# Recognition of a MntR family transcriptional regulator by a designed minibinder

The target is a transcriptional regulator of the MntR family from Lachnospiraceae.

Target sequence: MDPARGPEFRRSGKKRMRRRRQKRKAGKRTAERKRGWEMKAYETHESEENYLESILMLSIDHRNVRAIDIANMLGFSKPSVSVALKRLREEGKVEVDERGFLSLTETGLKIAQSTYEKHLVLTDVLVALGVNAYTASQDACRIEHVLSPESFSKIKEYYHAHCKVEPKV

Starting binder: MKPEELKRLAKRIARELGLEVPSVFFTYTAKGYLRLVIIARKPKKGIFVVTLEIPKPEKKSREELERLIEEAAERLKEKAE

Every structure and every verdict on binding below is computed from the predicted quality of the interface, and no experiment stands behind any of them.

## Round 1: Phe25Tyr

The mutation Phe25Tyr, in the binder's first strand, is predicted to be strongly damaging, and the starting design remains the running best. Phe25 lies against the target's Tyr116, Glu117 and Leu120. Tyr25 stays near the same three residues and Gln113, but only in glancing contact. Elsewhere, the binder's Ile47 loses its contacts with the target's Leu104 and Leu109. The two side chains differ by a single hydroxyl, so the likely cost is a polar group placed where a plain aromatic face had been resting against the target.

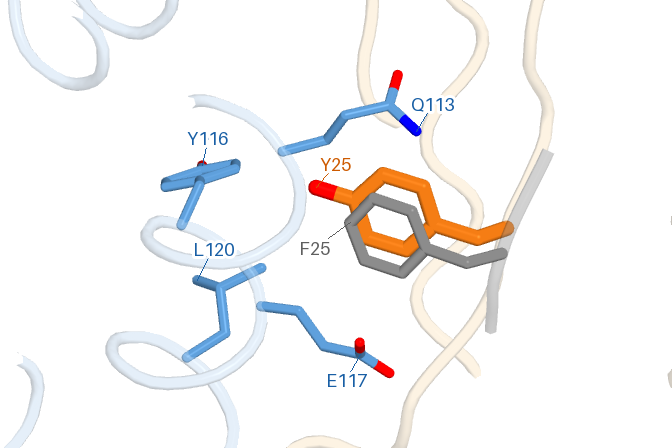
Phe25Tyr, with the old side chain in gray, the new one in orange and the target's Gln113, Tyr116, Glu117 and Leu120 in blue. Only one of the repeated predictions is pictured each time, with dashes for its possible hydrogen bonds; a bond that most other predictions lack is treated as absent in the text.

## Round 2: Phe26Trp

Next along the same strand, Phe26Trp is predicted to be advantageous, and it becomes the running best. Phe26 rests against the target's His160. Trp26 keeps that contact, and the binder's backbone at this position also gains a hydrogen bond to the target's Lys156. Tryptophan offers a larger aromatic surface than phenylalanine, which probably suits a histidine neighbor. The new hydrogen bond comes from the backbone, so it reflects a small adjustment of the strand rather than a new group on the side chain.

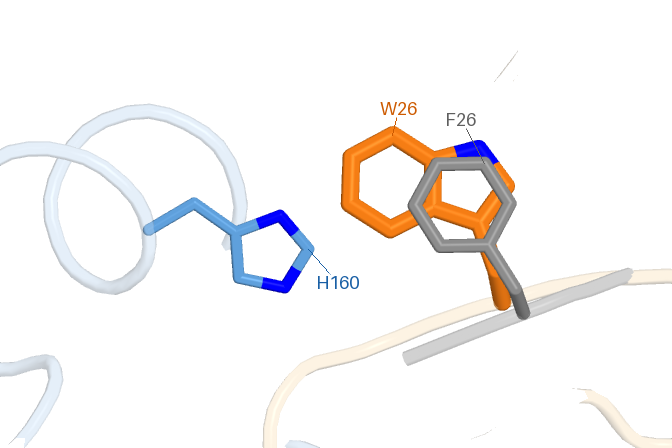
Phe26Trp beside the target's His160.

## Round 3: Ala80Ser

Ala80Ser, near the end of the binder's second helix, is predicted to be advantageous and is carried forward. Ala80 has no lasting contact with the target, and Ser80 makes only a slight one, with Arg63. In the same model, the binder's Ile39 gains a contact with the target's Leu56, some way from the mutation. A small polar side chain is plausible at the edge of an interface, but these contacts are too modest to explain the gain with any confidence.

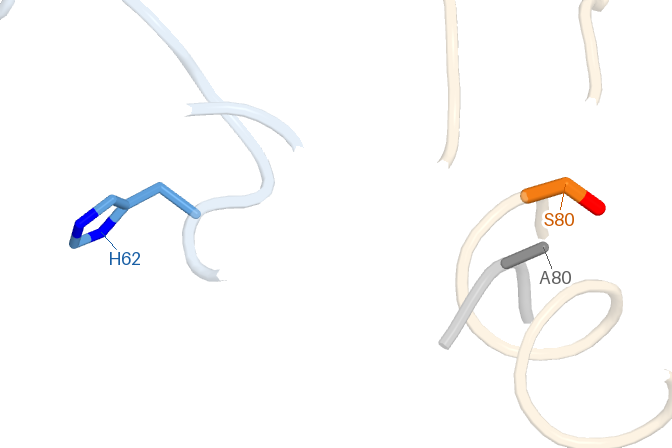
Ala80Ser on the binder's second helix, with the target's His62 nearby.

## Round 4: Tyr28Asn

Tyr28Asn, in the first strand, is predicted to be damaging, so the running best keeps its tyrosine. Tyr28 lies against the target's His160 and Cys163, while its backbone hydrogen-bonds to Tyr159. Asn28 retains the backbone bond and adds another to His160, but its shorter side chain no longer reaches Cys163. The binder's Ala30 also loses its backbone hydrogen bond to Tyr159. The extra backbone bond evidently does not compensate in the prediction, perhaps because asparagine is small and has no aromatic ring to cover this surface.

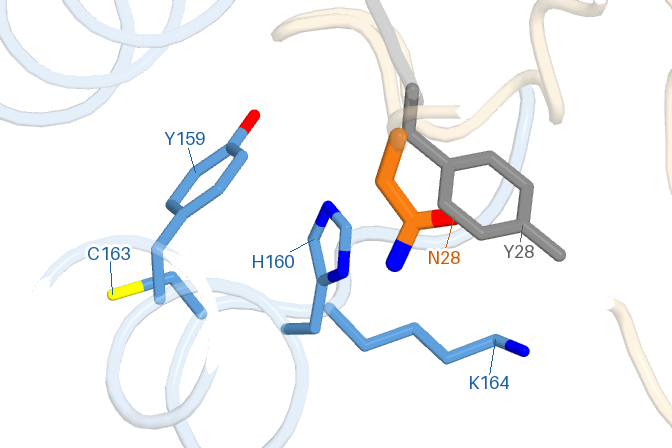
Tyr28Asn against the target's Tyr159, His160, Cys163 and Lys164.

## Round 5: Gly46Leu

Gly46Leu, in the third strand, is predicted to be strongly damaging, and the running best is unchanged. Gly46 makes only light contact with the target's Ser103. Leu46 reaches Asn64 instead, and the binder's Phe25 and Ile39 both gain contact with Gln113, while Ile47 loses Leu109. The mutation therefore adds contacts and still fares badly. A likely reason is bulk: glycine has no side chain, and leucine needs space that the strand may not have so close to the target.

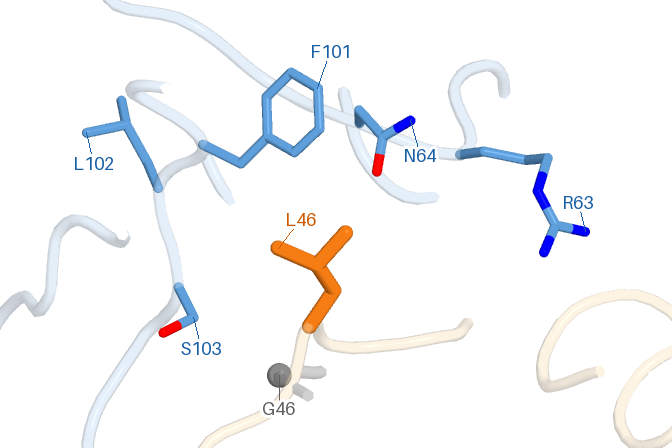
Gly46Leu near the target's Arg63, Asn64, Phe101, Leu102 and Ser103.

## Round 6: Phe25Trp/Tyr28Leu/Arg41Tyr

This triple mutation, spread over the first two strands, is predicted to be strongly damaging, and none of it is kept. Trp25 holds the contacts of Phe25 with Tyr116, Glu117 and Leu120 and adds Gln113. Leu28 keeps the backbone hydrogen bond to Tyr159 and the contact with His160, but gives up Cys163. Arg41 had grazed the target's Leu104, Thr105 and Glu106, and Tyr41 has no lasting contact at all.

Two effects appear away from the mutated side chains: Trp26 loses its backbone bond to Lys156, and Ile39 loses Leu56. The three changes cannot be separated here. Losing the aromatic ring at position 28 is one plausible contributor, since Asn28, which also lacks one, fared poorly alone.

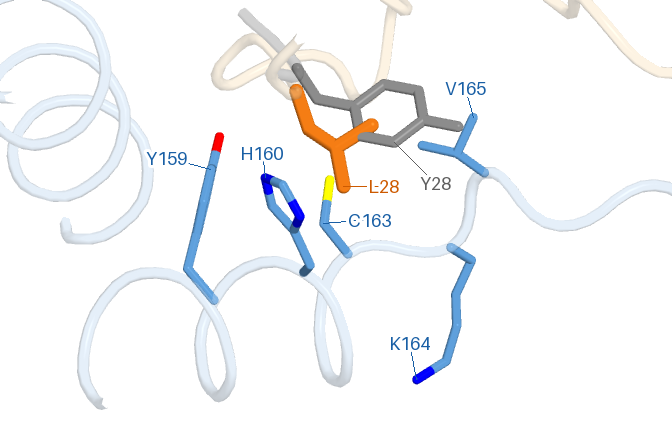
Tyr28Leu, one of the three mutations, near the target's Tyr159, His160, Cys163, Lys164 and Val165.

## Round 7: Val37Leu

Val37Leu, in the second strand, is predicted to be damaging, and valine stays in the running best. Val37 only brushes the target's Tyr116 and Leu120, whereas Leu37 settles firmly against Tyr116. Around it, Phe25 exchanges Tyr116 for Gln113, Trp26 loses its backbone bond to Lys156, and Ile39 loses Leu56. The better local contact thus comes with losses at three neighbors. Leucine may be claiming a part of Tyr116 that Phe25 had been using.

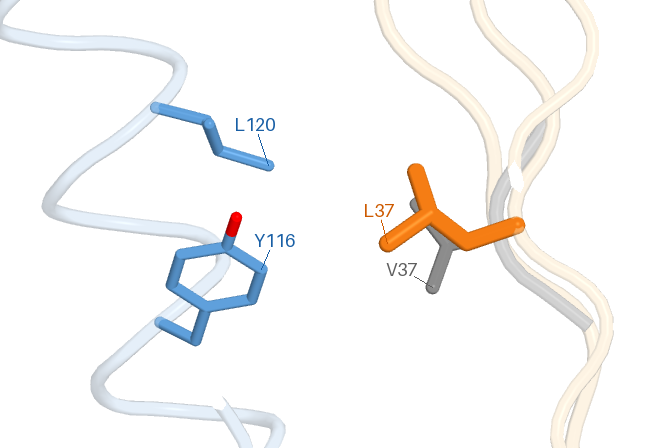
Val37Leu beside the target's Tyr116 and Leu120.

## Round 8: Val37Ile/Val49Ala/Thr51Met

This combination, in the second and third strands, is predicted to be advantageous, and all three mutations enter the running best. Ile37 now lies against Tyr116, which valine had only brushed. Ala49 keeps the contact of Val49 with the target's Ile60 despite being smaller, and Met51 reaches the same Ile60, where Thr51 had touched nothing steadily.

The surroundings give a mixed account. Tyr28 gains a backbone hydrogen bond to His160, Ala30 gains contact with Asp124, and Phe25 trades Leu120 for Gln113. Trp26 loses its backbone bond to Lys156, and Thr27 loses a hydrogen bond to His160. A long, nonpolar methionine against an isoleucine is sensible chemistry, but the trio was tested only together, so no single member can claim the gain.

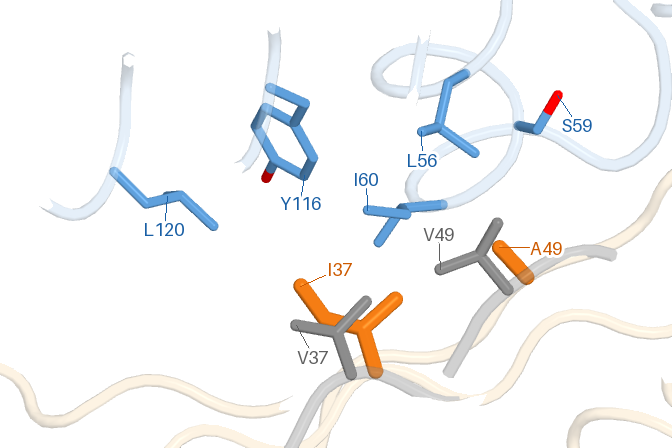
Val37Ile and Val49Ala, with the target's Leu56, Ser59, Ile60, Tyr116 and Leu120.

## Round 9: Tyr28Phe/Ile39Leu/Arg41Gln

This set, again in the first two strands, is predicted to be strongly damaging, and the running best stands. Phe28 keeps the backbone bond to Tyr159 but loses the one to His160. Its ring still meets His160 and now touches Val165, while the contacts with Cys163 and Lys164 disappear. Leu39 keeps Leu109 but loses Leu56. Gln41 gives up the light contacts of Arg41 with Leu104, Thr105, Glu106 and Leu109, and Ile47 loses a backbone bond to Ser103.

Phe28 differs from tyrosine only by the missing hydroxyl, so an aromatic ring alone may not be enough at this position. With three mutations made at once, that remains a suspicion.

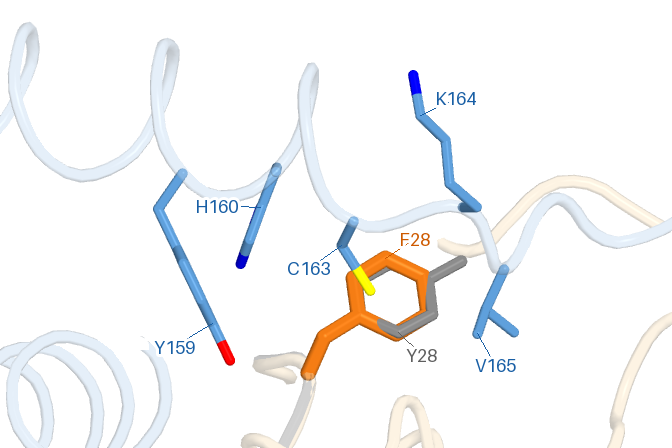
Tyr28Phe near the target's Tyr159, His160, Cys163, Lys164 and Val165.

## Round 10: Lys56Tyr/Glu58Met/Glu81Pro

These three loop mutations together are predicted to be damaging, and they are set aside. Tyr56 gains a faint contact with Val165, Met58 touches the target no more than Glu58 did, and Pro81 loses the light contact of Glu81 with Arg63. Larger changes lie elsewhere. Lys79 loses its hydrogen bond to the backbone of Ile60, and Tyr28 loses its backbone bond to His160. Ala30 gains a backbone bond to Asp124 but leaves Ala128, while Ile47 gains Leu109 and Phe48 gains His62.

Removing a negative charge near Arg63 could contribute, but the three effects are not separable.

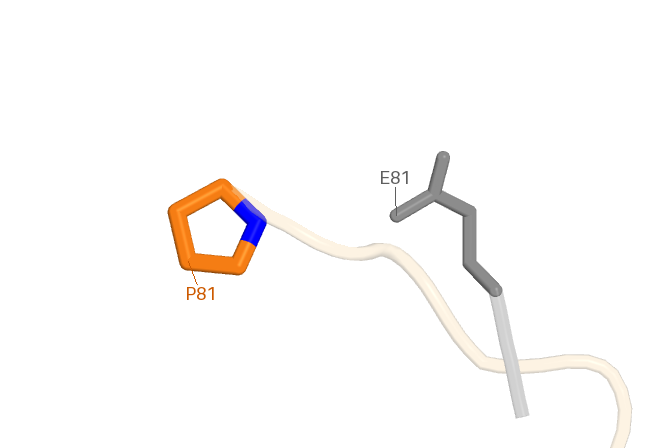
Glu81Pro, with the old binder laid onto the new pose; no target residue is close enough to be drawn.

## Round 11: Tyr33Lys

Tyr33Lys, in the second strand, is predicted to be tolerated, with no real change either way, so the running best keeps tyrosine. Neither side chain has a lasting contact with the target. The one difference is at Tyr28, whose backbone loses its hydrogen bond to His160. Swapping an aromatic residue for a charged one is a large chemical change, and its small effect fits a side chain that lies outside the interface.

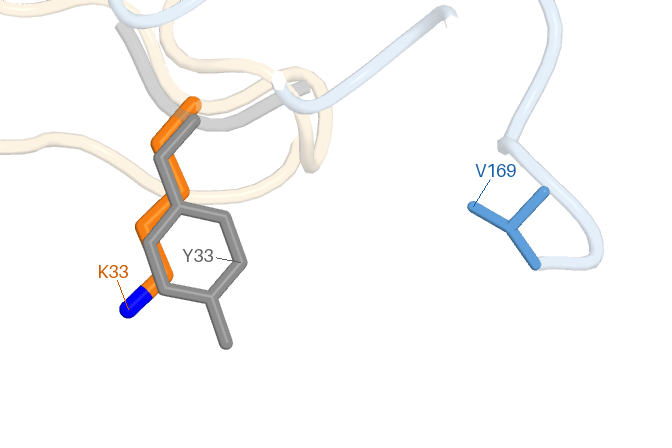
Tyr33Lys, with the target's Val169 the nearest residue drawn.

## Round 12: Phe25Tyr/Tyr33Gly/Lys56Val

This triple mutation is predicted to be strongly damaging, and the running best is retained. Phe25 now lies against Gln113, Tyr116 and Glu117, and Tyr25 holds only Gln113. Positions 33 and 56 have no steady contact before or after. Met51 gains Tyr116, while Ile47 loses its backbone bond to Ser103. Phe25Tyr is the likeliest culprit, because it was equally harmful alone in the starting design, although this round does not isolate it.

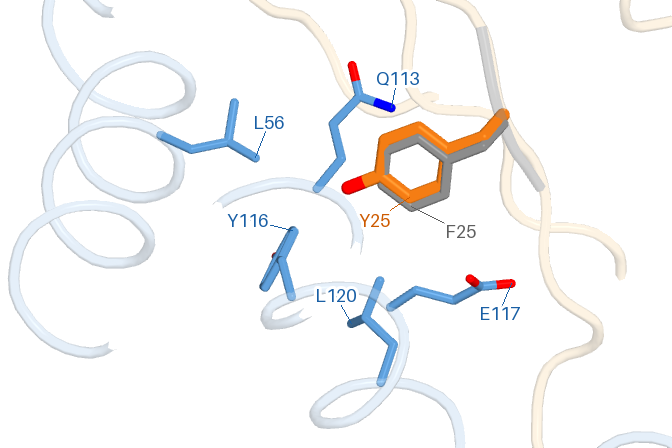
Phe25Tyr in the later design, with the target's Leu56, Gln113, Tyr116, Glu117 and Leu120.

## Round 13: Glu78Arg

Glu78Arg, in the second helix, is predicted to be tolerated, and glutamate remains in the running best. The backbone at Glu78 hydrogen-bonds to the target's Arg63; with Arg78 only a slight contact is left. The swap also brings a positive charge toward a positively charged residue, which would ordinarily be unfavorable. That it matters so little suggests this edge of the interface contributes modestly.

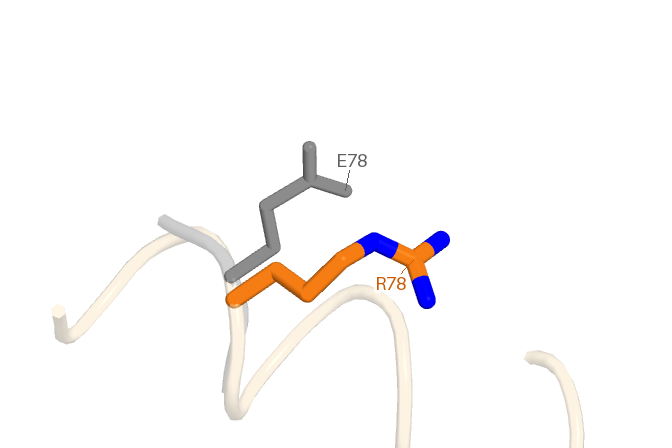
Glu78Arg on the second helix, where no target residue is close enough to be drawn.

## Round 14: Arg35Asp

Arg35Asp, in the second strand, is predicted to be damaging, and arginine is kept. Arg35 forms a salt bridge with the target's Asp124 and lies along Leu120. Asp35 makes no lasting contact, and the whole binder shifts its pose. Thr27 moves from Val121 to Leu120 and gains a hydrogen bond to His160, Tyr28 loses its backbone bond to that histidine, and Ala30 leaves Asp124. The simplest reading is charge: an attraction to Asp124 is replaced by a repulsion.

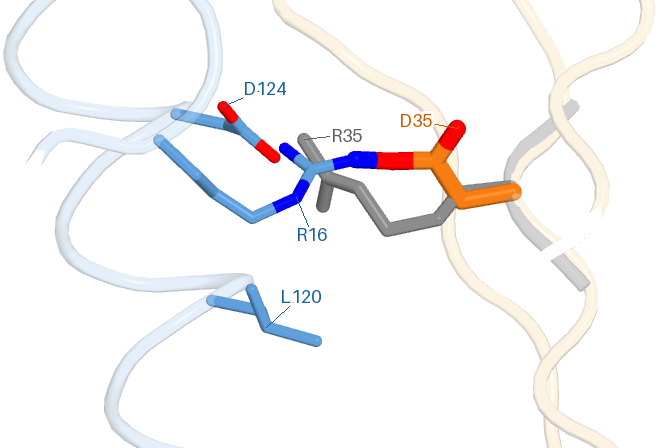
Arg35Asp near the target's Arg16, Leu120 and Asp124.

## Round 15: Glu70Arg

Glu70Arg, in the second helix, is predicted to be tolerated, and the running best is not replaced. Neither residue has a steady contact with the target, and no other contact changes. Even a full reversal of charge seems to matter little this far from the interface.

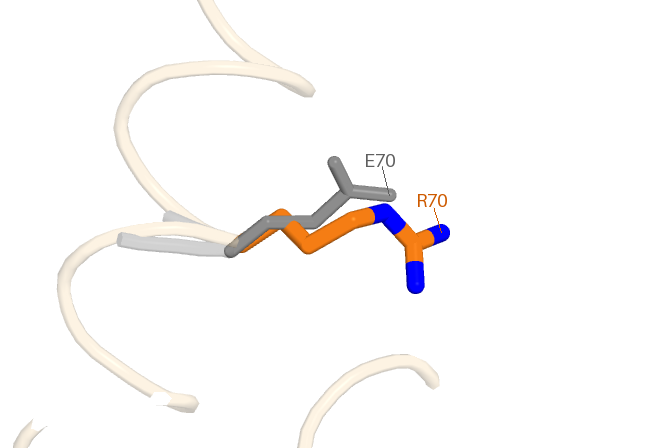
Glu70Arg on the second helix, with no target residue close enough to be drawn.

## The final design

The best design overall is the one reached in round 8. It carries Phe26Trp, Val37Ile, Val49Ala, Thr51Met and Ala80Ser, and it is predicted to be far better than the starting binder, with a confidently modelled interface.

Final design: MKPEELKRLAKRIARELGLEVPSVFWTYTAKGYLRLIIIARKPKKGIFAVMLEIPKPEKKSREELERLIEEAAERLKEKSE

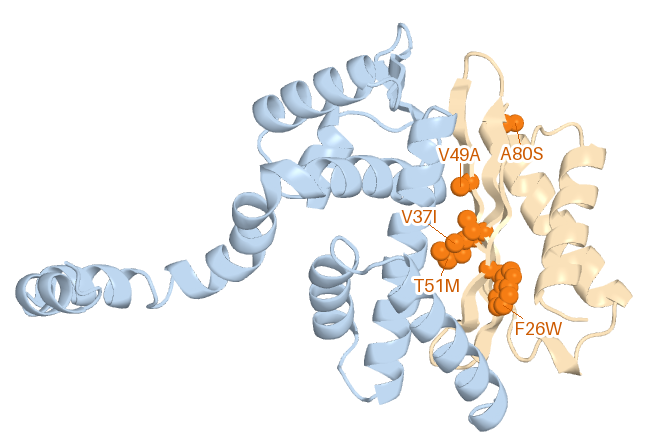
The whole final complex, with the target in pale blue, the binder in pale orange and the side chains that differ from the start as orange spheres.

## What this target wants from a binder

The predictions favor a first strand rich in aromatic residues. Position 25 wants phenylalanine: tyrosine fails alone, and tryptophan fails in company. Position 26 prefers tryptophan, against His160. Position 28 is best left as tyrosine, since asparagine is harmful alone and leucine and phenylalanine both appear in failed combinations.

Position 35 calls for a positive charge to meet Asp124, and a negative one should be avoided. Position 46 should stay glycine, as leucine is strongly disfavored.

The nonpolar patch around Ile60 and Tyr116 accepts isoleucine at 37, alanine at 49 and methionine at 51, though only as a set. Leucine at 37 is disfavored despite touching Tyr116, so shape appears to matter as well as contact. Isoleucine at 39 and arginine at 41 are safest kept, on the weaker evidence of mixed failures.

Serine at 80 is favored for reasons the contacts leave open. Positions 33, 70 and 78 tolerate a change to a positively charged residue, which leaves them freer for other design needs. More contact is not always better here: Leu46 and Leu37 both gain some and still lose ground.